# A nanobody on the acidic strands of a PepSY domain

One glutamate stands out on this PepSY domain-containing protein from Bdellovibrionota: it projects from a strand and meets an arginine, a serine and a leucine of the starting nanobody at once. No affinity has been measured here; both structures and outcomes are computed predictions.

Target: MKKVIIGSLLFASSLALAAKSADMASKFVPNSKVVHETSKEVKMQTDHGSLIDIEFGMDGAFNEASGTNVDKDVFNPPDKMLTLKDAVAAAKKAGKNPVGKWSLEKGTLTGWAYEFQGFENGKEMEYVIDAKSGELKKAKKD

Starting nanobody: DVQLQASGGGSVQAGGSLRLSCVASQNLSSNWRMGWYRQVPGSQRERVALISILGTSYAGSVEGRFTISRDNAKNSIYLQMNNLKPEDSAVYYCRARKSPDYWGQGTQVTVSS

Predicted complex (target, then binder):
């Protein structure tokens, strides 16, 4: 009895958090649909067929997003962070040309930042753009 | 086509320490976003720690007690877990976060009170 009740409560709590997470994710990614949702992770399928993966923490707060098509993906993060479009524009203003994959996360070295892939002189590059200021924090090979 | 093998789990008394290892089947550049997740039966996996070009990040419940690290020469990441508590008992998984994402097999951590 108690084991079943505990399982039911955990399942019901997970469903409520998943619905909240999915609602938040739908605001972050316009013109998309939810194709997978849990309390911790929501996958959004864009109108151009790519997936944007959004991860949430224990309190339901936004932790991270990533996608595969920096040219066509649309992402509007919370908390006064730059949109994906504006972060890409900031990278281009710094002379860097993002391609393909992107992510947005917080780290101890940078705070909130976008990571972009790029190519320079035949070498794969990683670009780090501050998610609030648009400052180029790193341009690192490989 | 990347395989991850997590190991180092076991049983320990509360207050003890364990070190988890995750070995990749091929070279991972320093730009890969790597992490440790844990799951208690009946719950969703939760992120415990992440290491990337942005540095590290930790779940609040483990901050100050757990340390993620990377050794690129060994294609490995580690999770040093200190001052373990019974609520840290879970199956721990490593994840290489790229498209597609790759997950390791779990390693069980059991902390006795």
């Amino acid at each position: 009895m108690k084991k079943v009740i505990i399982g039911s409560l955990l399942f019901a709590s997970s469903l409520a958090l998943a619905a909240k997470s999915a609602d938040m994710a739908s605001k972050f990614v316009p013109n998309s649909k939810v194709v997978h949702e849990t309390s911790k992770e929501v996958k959004m399928q864009t109108d151009h067929g790519s997936l944007i993966d959004i991860e949430f923490g224990m309190d339901g707060a936004f932790n991270e997003a990533s996608g595969t098509n920096v040219d066509k993906d649309v992402f509007n993060p919370p908390d006064k962070m730059l949109t994906l479009k504006d972060a890409v524009a900031a990278a281009k203003k710094a002379g860097k040309n993002p391609v393909g994959k992107w992510s947005l996360e917080k780290g101890t070295l940078t705070g909130w930042a976008y990571e972009f892939q790029g190519f320079e002189n035949g070498k794969e590059m990683e670009y780090v753009i501050d998610a609030k200021s648009g400052e180029l924090k790193k341009a690192k090979k490989d | 086509d990347v395989q991850l093998q997590a190991s180092g789990g076991g049983s320990v008394q509360a207050g003890g320490s364990l070190r988890l290892s995750c070995v990749a089947s091929q070279n991972l550049s320093s730009n890969w976003r790597m992490g440790w997740y844990r799951q208690v039966p009946g719950s969703q996996r939760e992120r415990v720690a992440l290491i990337s070009i942005l540095g590290t990040s930790y779940a609040g419940s483990v901050e100050g007690r757990f340390t993620i690290s990377r050794d690129n020469a060994k294609n490995s990441i580690y999770l040093q877990m200190n001052n373990l508590k019974p609520e840290d008992s879970a199956v721990y998984y490593c994840r290489a976060r790229k498209s597609p994402d790759y997950w390791g097999q779990g390693t069980q951590v059991t902390v006795s009170s």

Numbering runs sequentially along each chain, without an antibody scheme, making that glutamate target E105. Each round mutates the working design, the best nanobody so far.

## CDR2 and the neighboring loops

Round 1 makes S52N and T56H in CDR2. S52 hydrogen-bonds to target E105, while T56 pairs its backbone with target T108. With these mutations, the binder may well bind far less avidly. No reliable pose emerges, so neither change can be singled out.

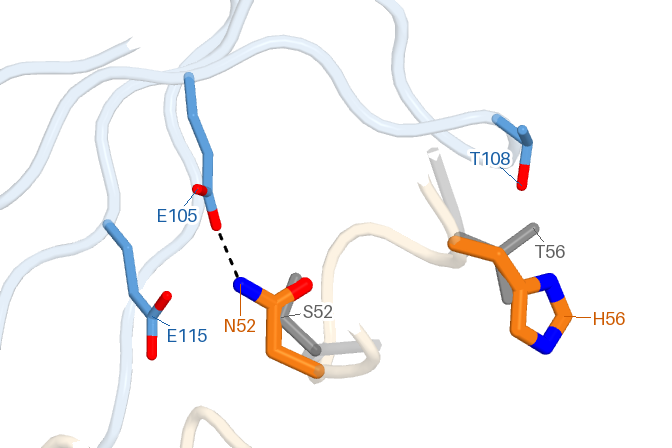
S52N and T56H near target E105 and T108, with old side chains gray, new ones orange and target residues blue. The close-ups each come from a single predicted structure, whose polar contacts are dashed; the text follows the consensus of the predictions, so the two can differ.

Round 2 makes S57N in CDR2 and S99D in CDR3. S57 only grazes target K106, and S99 brushes target T68 and K101. With both in place, predicted binding rises, and this becomes the working design. N57 hydrogen-bonds to the target K106 backbone, D99 stays peripheral, and binder S29 gains a hydrogen bond to target D142. Asparagine's longer reach is a plausible cause, though it is not isolated.

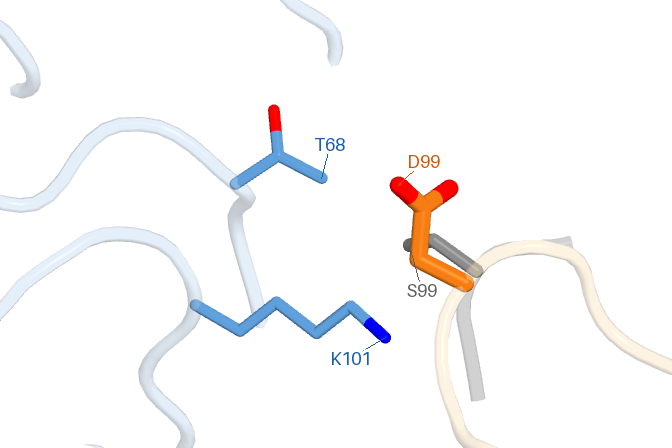
S99D beside target T68 and K101.

Round 3 pairs N31R in CDR1 with I53L in CDR2. N31 touches target E126 and hydrogen-bonds to D142; I53 lies against target E115, E126, V128, K138 and K140. For this variant, predicted affinity holds about steady, and the working design stays. R31 forms salt bridges with target E124, E126 and D142 but approaches the like-charged K101, while L53 retains only target E126 as a packing partner. Gains and losses may cancel.

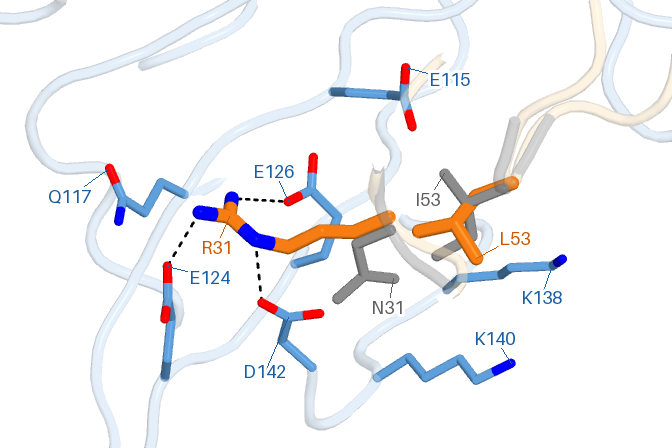
N31R and I53L with target E124, E126, K138 and D142.

Round 4 combines N31R, again beside target E126 and D142, with L54V. L54 nestles against target E105, T110, A113 and V128, and pairs its backbone with target T108 and L109. The prediction is no real gain or loss, so neither is kept. R31 bridges to target E124 and D142, but the shorter valine gives up packing against target T110 and V128, perhaps offsetting the new charge pairs.

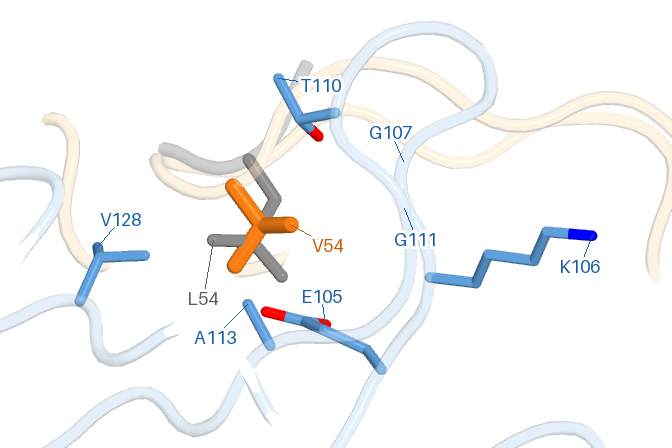
L54V among target E105, T110, A113 and V128.

Round 5 makes S52G and T56S, at the residues bonded to target E105 and T108. With these, the binder is expected to bind much less avidly. S56 preserves the backbone bonds, but G52 loses contact, and binder R95 and R97 lose bridges to target E41 and D53. The missing serine hydroxyl and a more flexible loop are likely suspects.

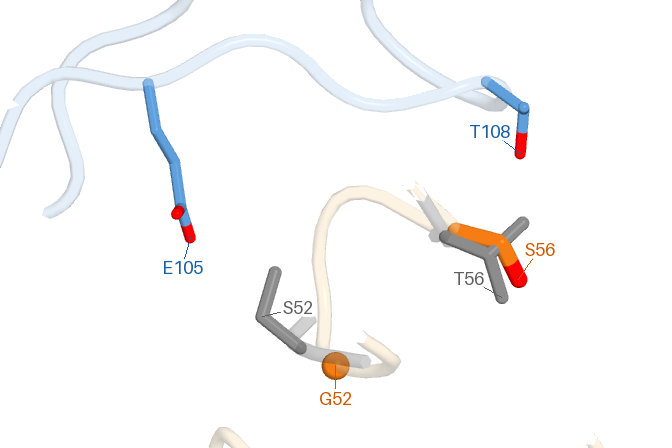
S52G and T56S beside target E105 and T108.

## The acidic patches and the packing between them

Round 6 makes I53Q and R97Y. I53 covers the surface around target V128, and R97 in CDR3 bridges to target D53, E55 and E64. With both in place, predicted binding falls sharply, and the complex cannot be modelled with confidence. Either making a packing residue polar or removing a charge from that acidic cluster could be responsible.

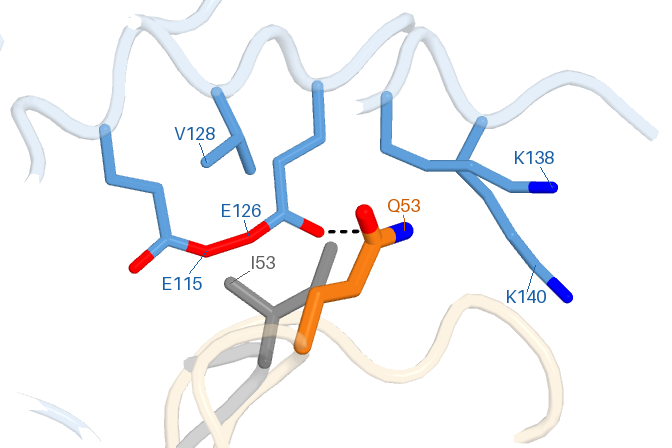
I53Q with target E115, E126, V128, K138 and K140.

Round 7 joins N31R to M34I. N31 contacts target E126 and D142, whereas M34 makes no persistent target contact. For this variant, predicted affinity improves, and both mutations enter the working design. R31 bridges to target E124, E126 and D142, this time with binder I53 and L54 intact. Arginine plausibly suits this acidic corner, but I34, though still off the interface, may contribute indirectly.

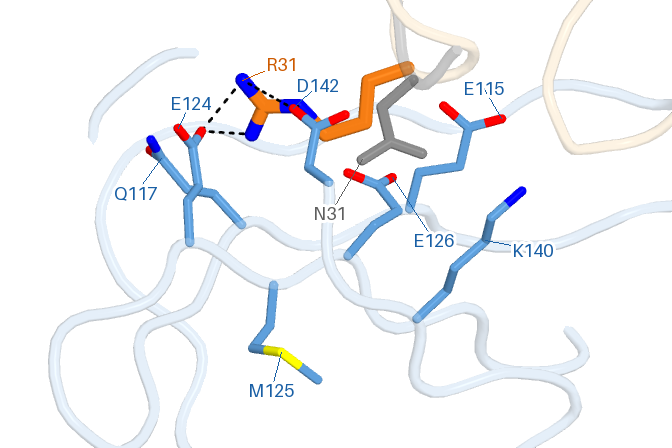
N31R facing target E124, E126 and D142.

Round 8 makes I53L and P100G. I53 occupies the patch around target V128, while P100 in CDR3 has no lasting contact. The variant comes out about even in predicted binding and is set aside. L53 keeps packing against target E126, V128 and K140. Binder R33 gains a bridge to target E115, while binder R47, R95 and R97 lose some charge pairing. Leucine seems tolerable here, with no evident advantage.

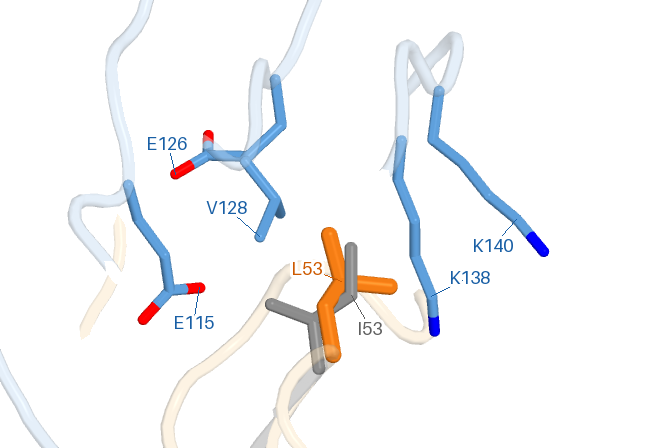
I53L against target E126, V128 and K140.

## Around target E105 and the adjoining loop

Round 9 makes R33Q and L54N. R33 in CDR1 bridges to target E64 and E105 and rests on S103; L54 packs between target E105, A113 and their neighbors. With these mutations, the binder may well hold the target far more weakly. There is no trustworthy pose to inspect, but losing a charge and a hydrophobic contact around the same glutamate is a reasonable explanation.

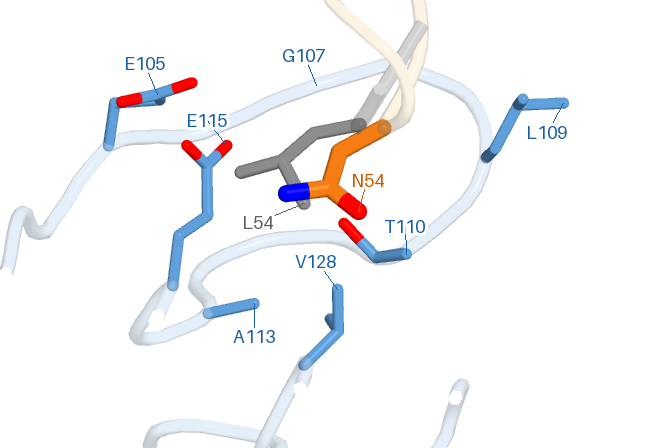
L54N, laid onto the earlier design's pose, near target E105, T110, A113 and V128.

Round 10 makes R33I and N57E, replacing the arginine paired with target E64 and E105 and the asparagine bonded to target K106. With both in place, modelled binding falls steeply. The nanobody docks differently, with I33 against target T108 and L109 and E57 making no stable contact. Removing a positive charge while adding a negative one probably suits this acidic face poorly.

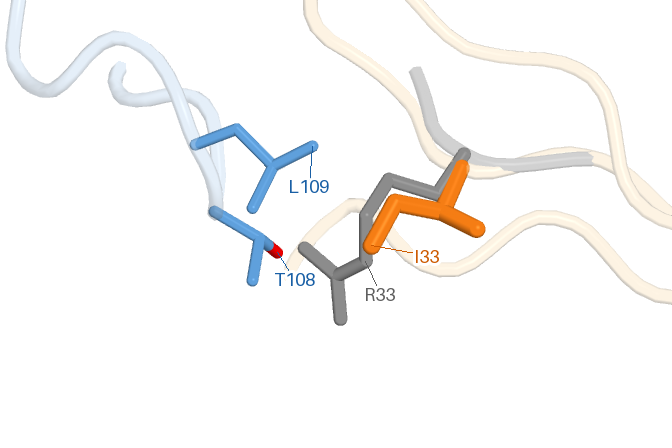
R33I near target T108 and L109, with the old binder laid onto the new pose.

Round 11 makes L54K and T56D. L54 lies against target A113 and V128, among others, and both old residues bond to the target T108 backbone. For this variant, computed affinity declines greatly. Yet K54 bridges to target E105 and hydrogen-bonds to S103, and D56 adds a bond to target T108. These contacts do not explain the loss, though stripping water from the new charges may cost more than their bonds return.

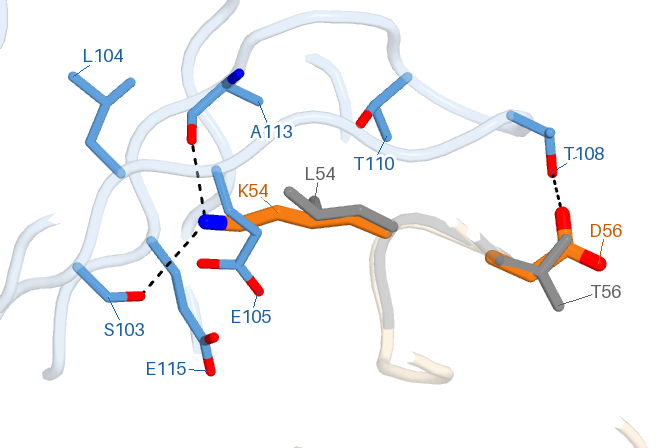
L54K and T56D with target S103, E105, T108 and A113.

Round 12 makes S52N and I53R, changing the hydrogen bond partner of target E105 and the residue covering target V128. This variant is one to drop, predicted to bind far worse. No dependable pose is found. Asparagine may fit poorly where serine sat, or arginine may fail to replace isoleucine's compact packing despite the nearby acids.

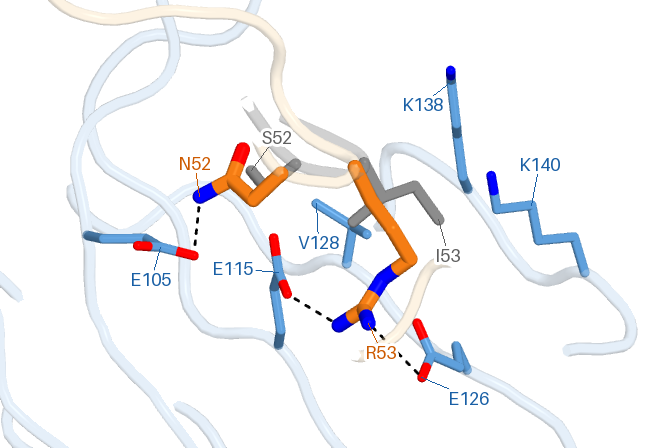
S52N and I53R near target E105, E115, E126 and V128.

Round 13 makes R33M and D99T. R33 pairs with target E64 and E105; D99 now rests on target T68 and K101, bonding to the latter through its backbone. With these changes, the binder is predicted to bind far less avidly. M33 still touches both glutamates but cannot form salt bridges, and T99 keeps only target T68. Together with the other replacements of R33, this suggests that its charge matters.

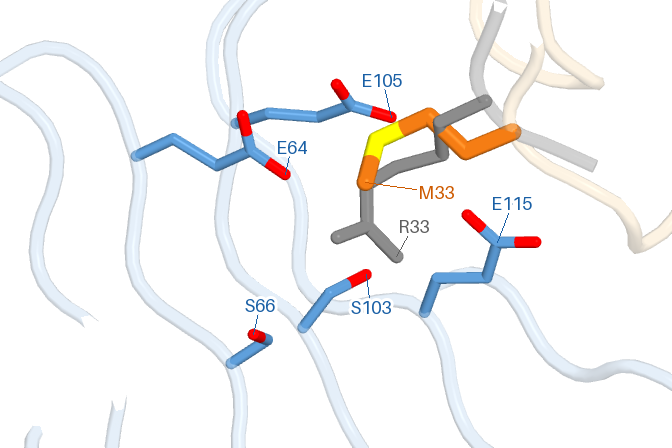
R33M beside target E64, S103 and E105.

Round 14 makes S52K and L54M, at two residues that meet target E105, by hydrogen bond and by packing respectively. With both in place, predicted binding drops heavily, leaving no convincing pose. Lysine complements the glutamate's charge but may be too large for serine's place; methionine could also share the blame.

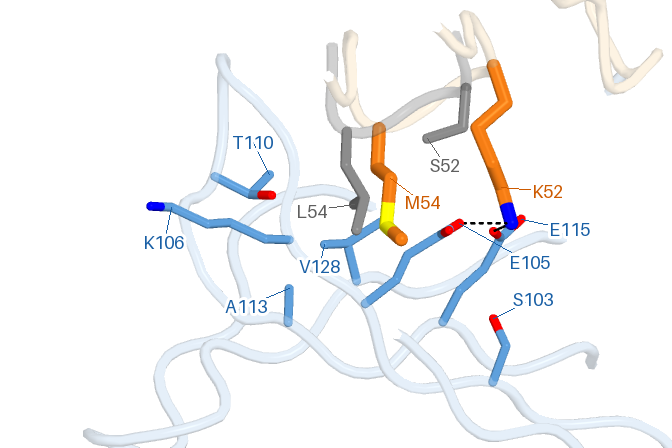
S52K and L54M around target E105, A113 and V128.

Round 15 makes G55D and T56V. G55 skims target T108 and L109, and T56 pairs with the target T108 backbone. For this variant, predicted affinity declines markedly. D55 hydrogen-bonds along target T108 to T110 and V56 keeps its backbone bonds, but binder L54 loses its pairing with target T108, and binder I53 its packing against target K138. Replacing glycine may distort the turn that positions them.

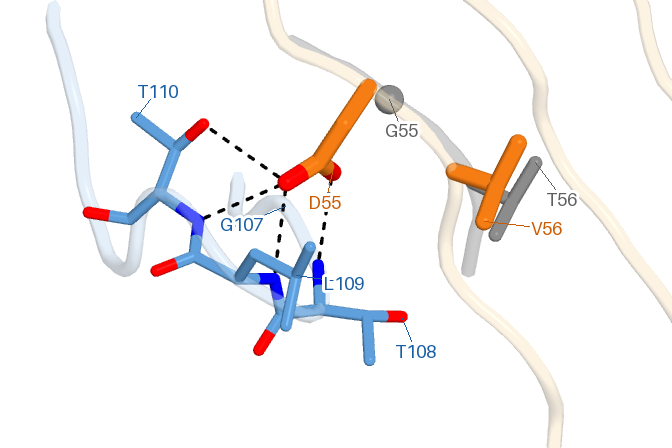
G55D and T56V along target G107, T108, L109 and T110.

## The whole interface

The best design is the one from round 7, carrying N31R, M34I, S57N and S99D. It is predicted to bind far better than the starting nanobody.

Final nanobody: DVQLQASGGGSVQAGGSLRLSCVASQNLSSRWRIGWYRQVPGSQRERVALISILGTNYAGSVEGRFTISRDNAKNSIYLQMNNLKPEDSAVYYCRARKDPDYWGQGTQVTVSS

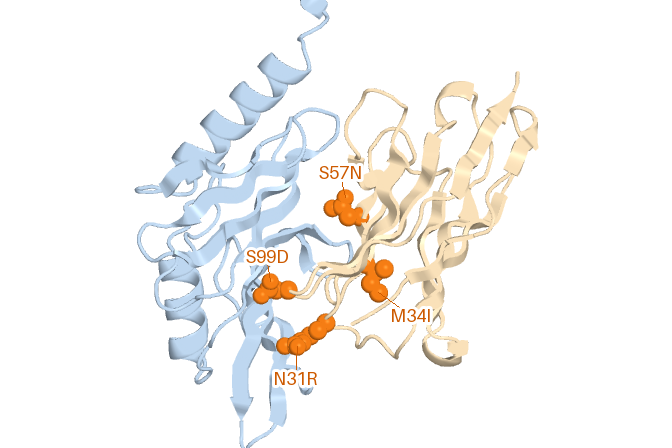
The final complex, with the target pale blue, the binder pale orange and side chains that differ from the start as orange spheres.

The predictions favor arginines spread over the target's acids: binder R31 at target E124, E126 and D142, binder R33 at target E64 and E105, and binder R47, R95 and R97 around target E55. In CDR2 they favor a small hydrogen-bonding serine at 52, branched hydrophobic side chains at 53 and 54, and glycine, threonine and asparagine at 55 to 57 to follow the target's backbone.

They disfavor neutralizing binder R33 or R97, replacing S52, or putting charged or polar side chains at 53 to 55, even where these add hydrogen bonds. Because every mutation is tested with a partner, each preference for a single position remains an inference.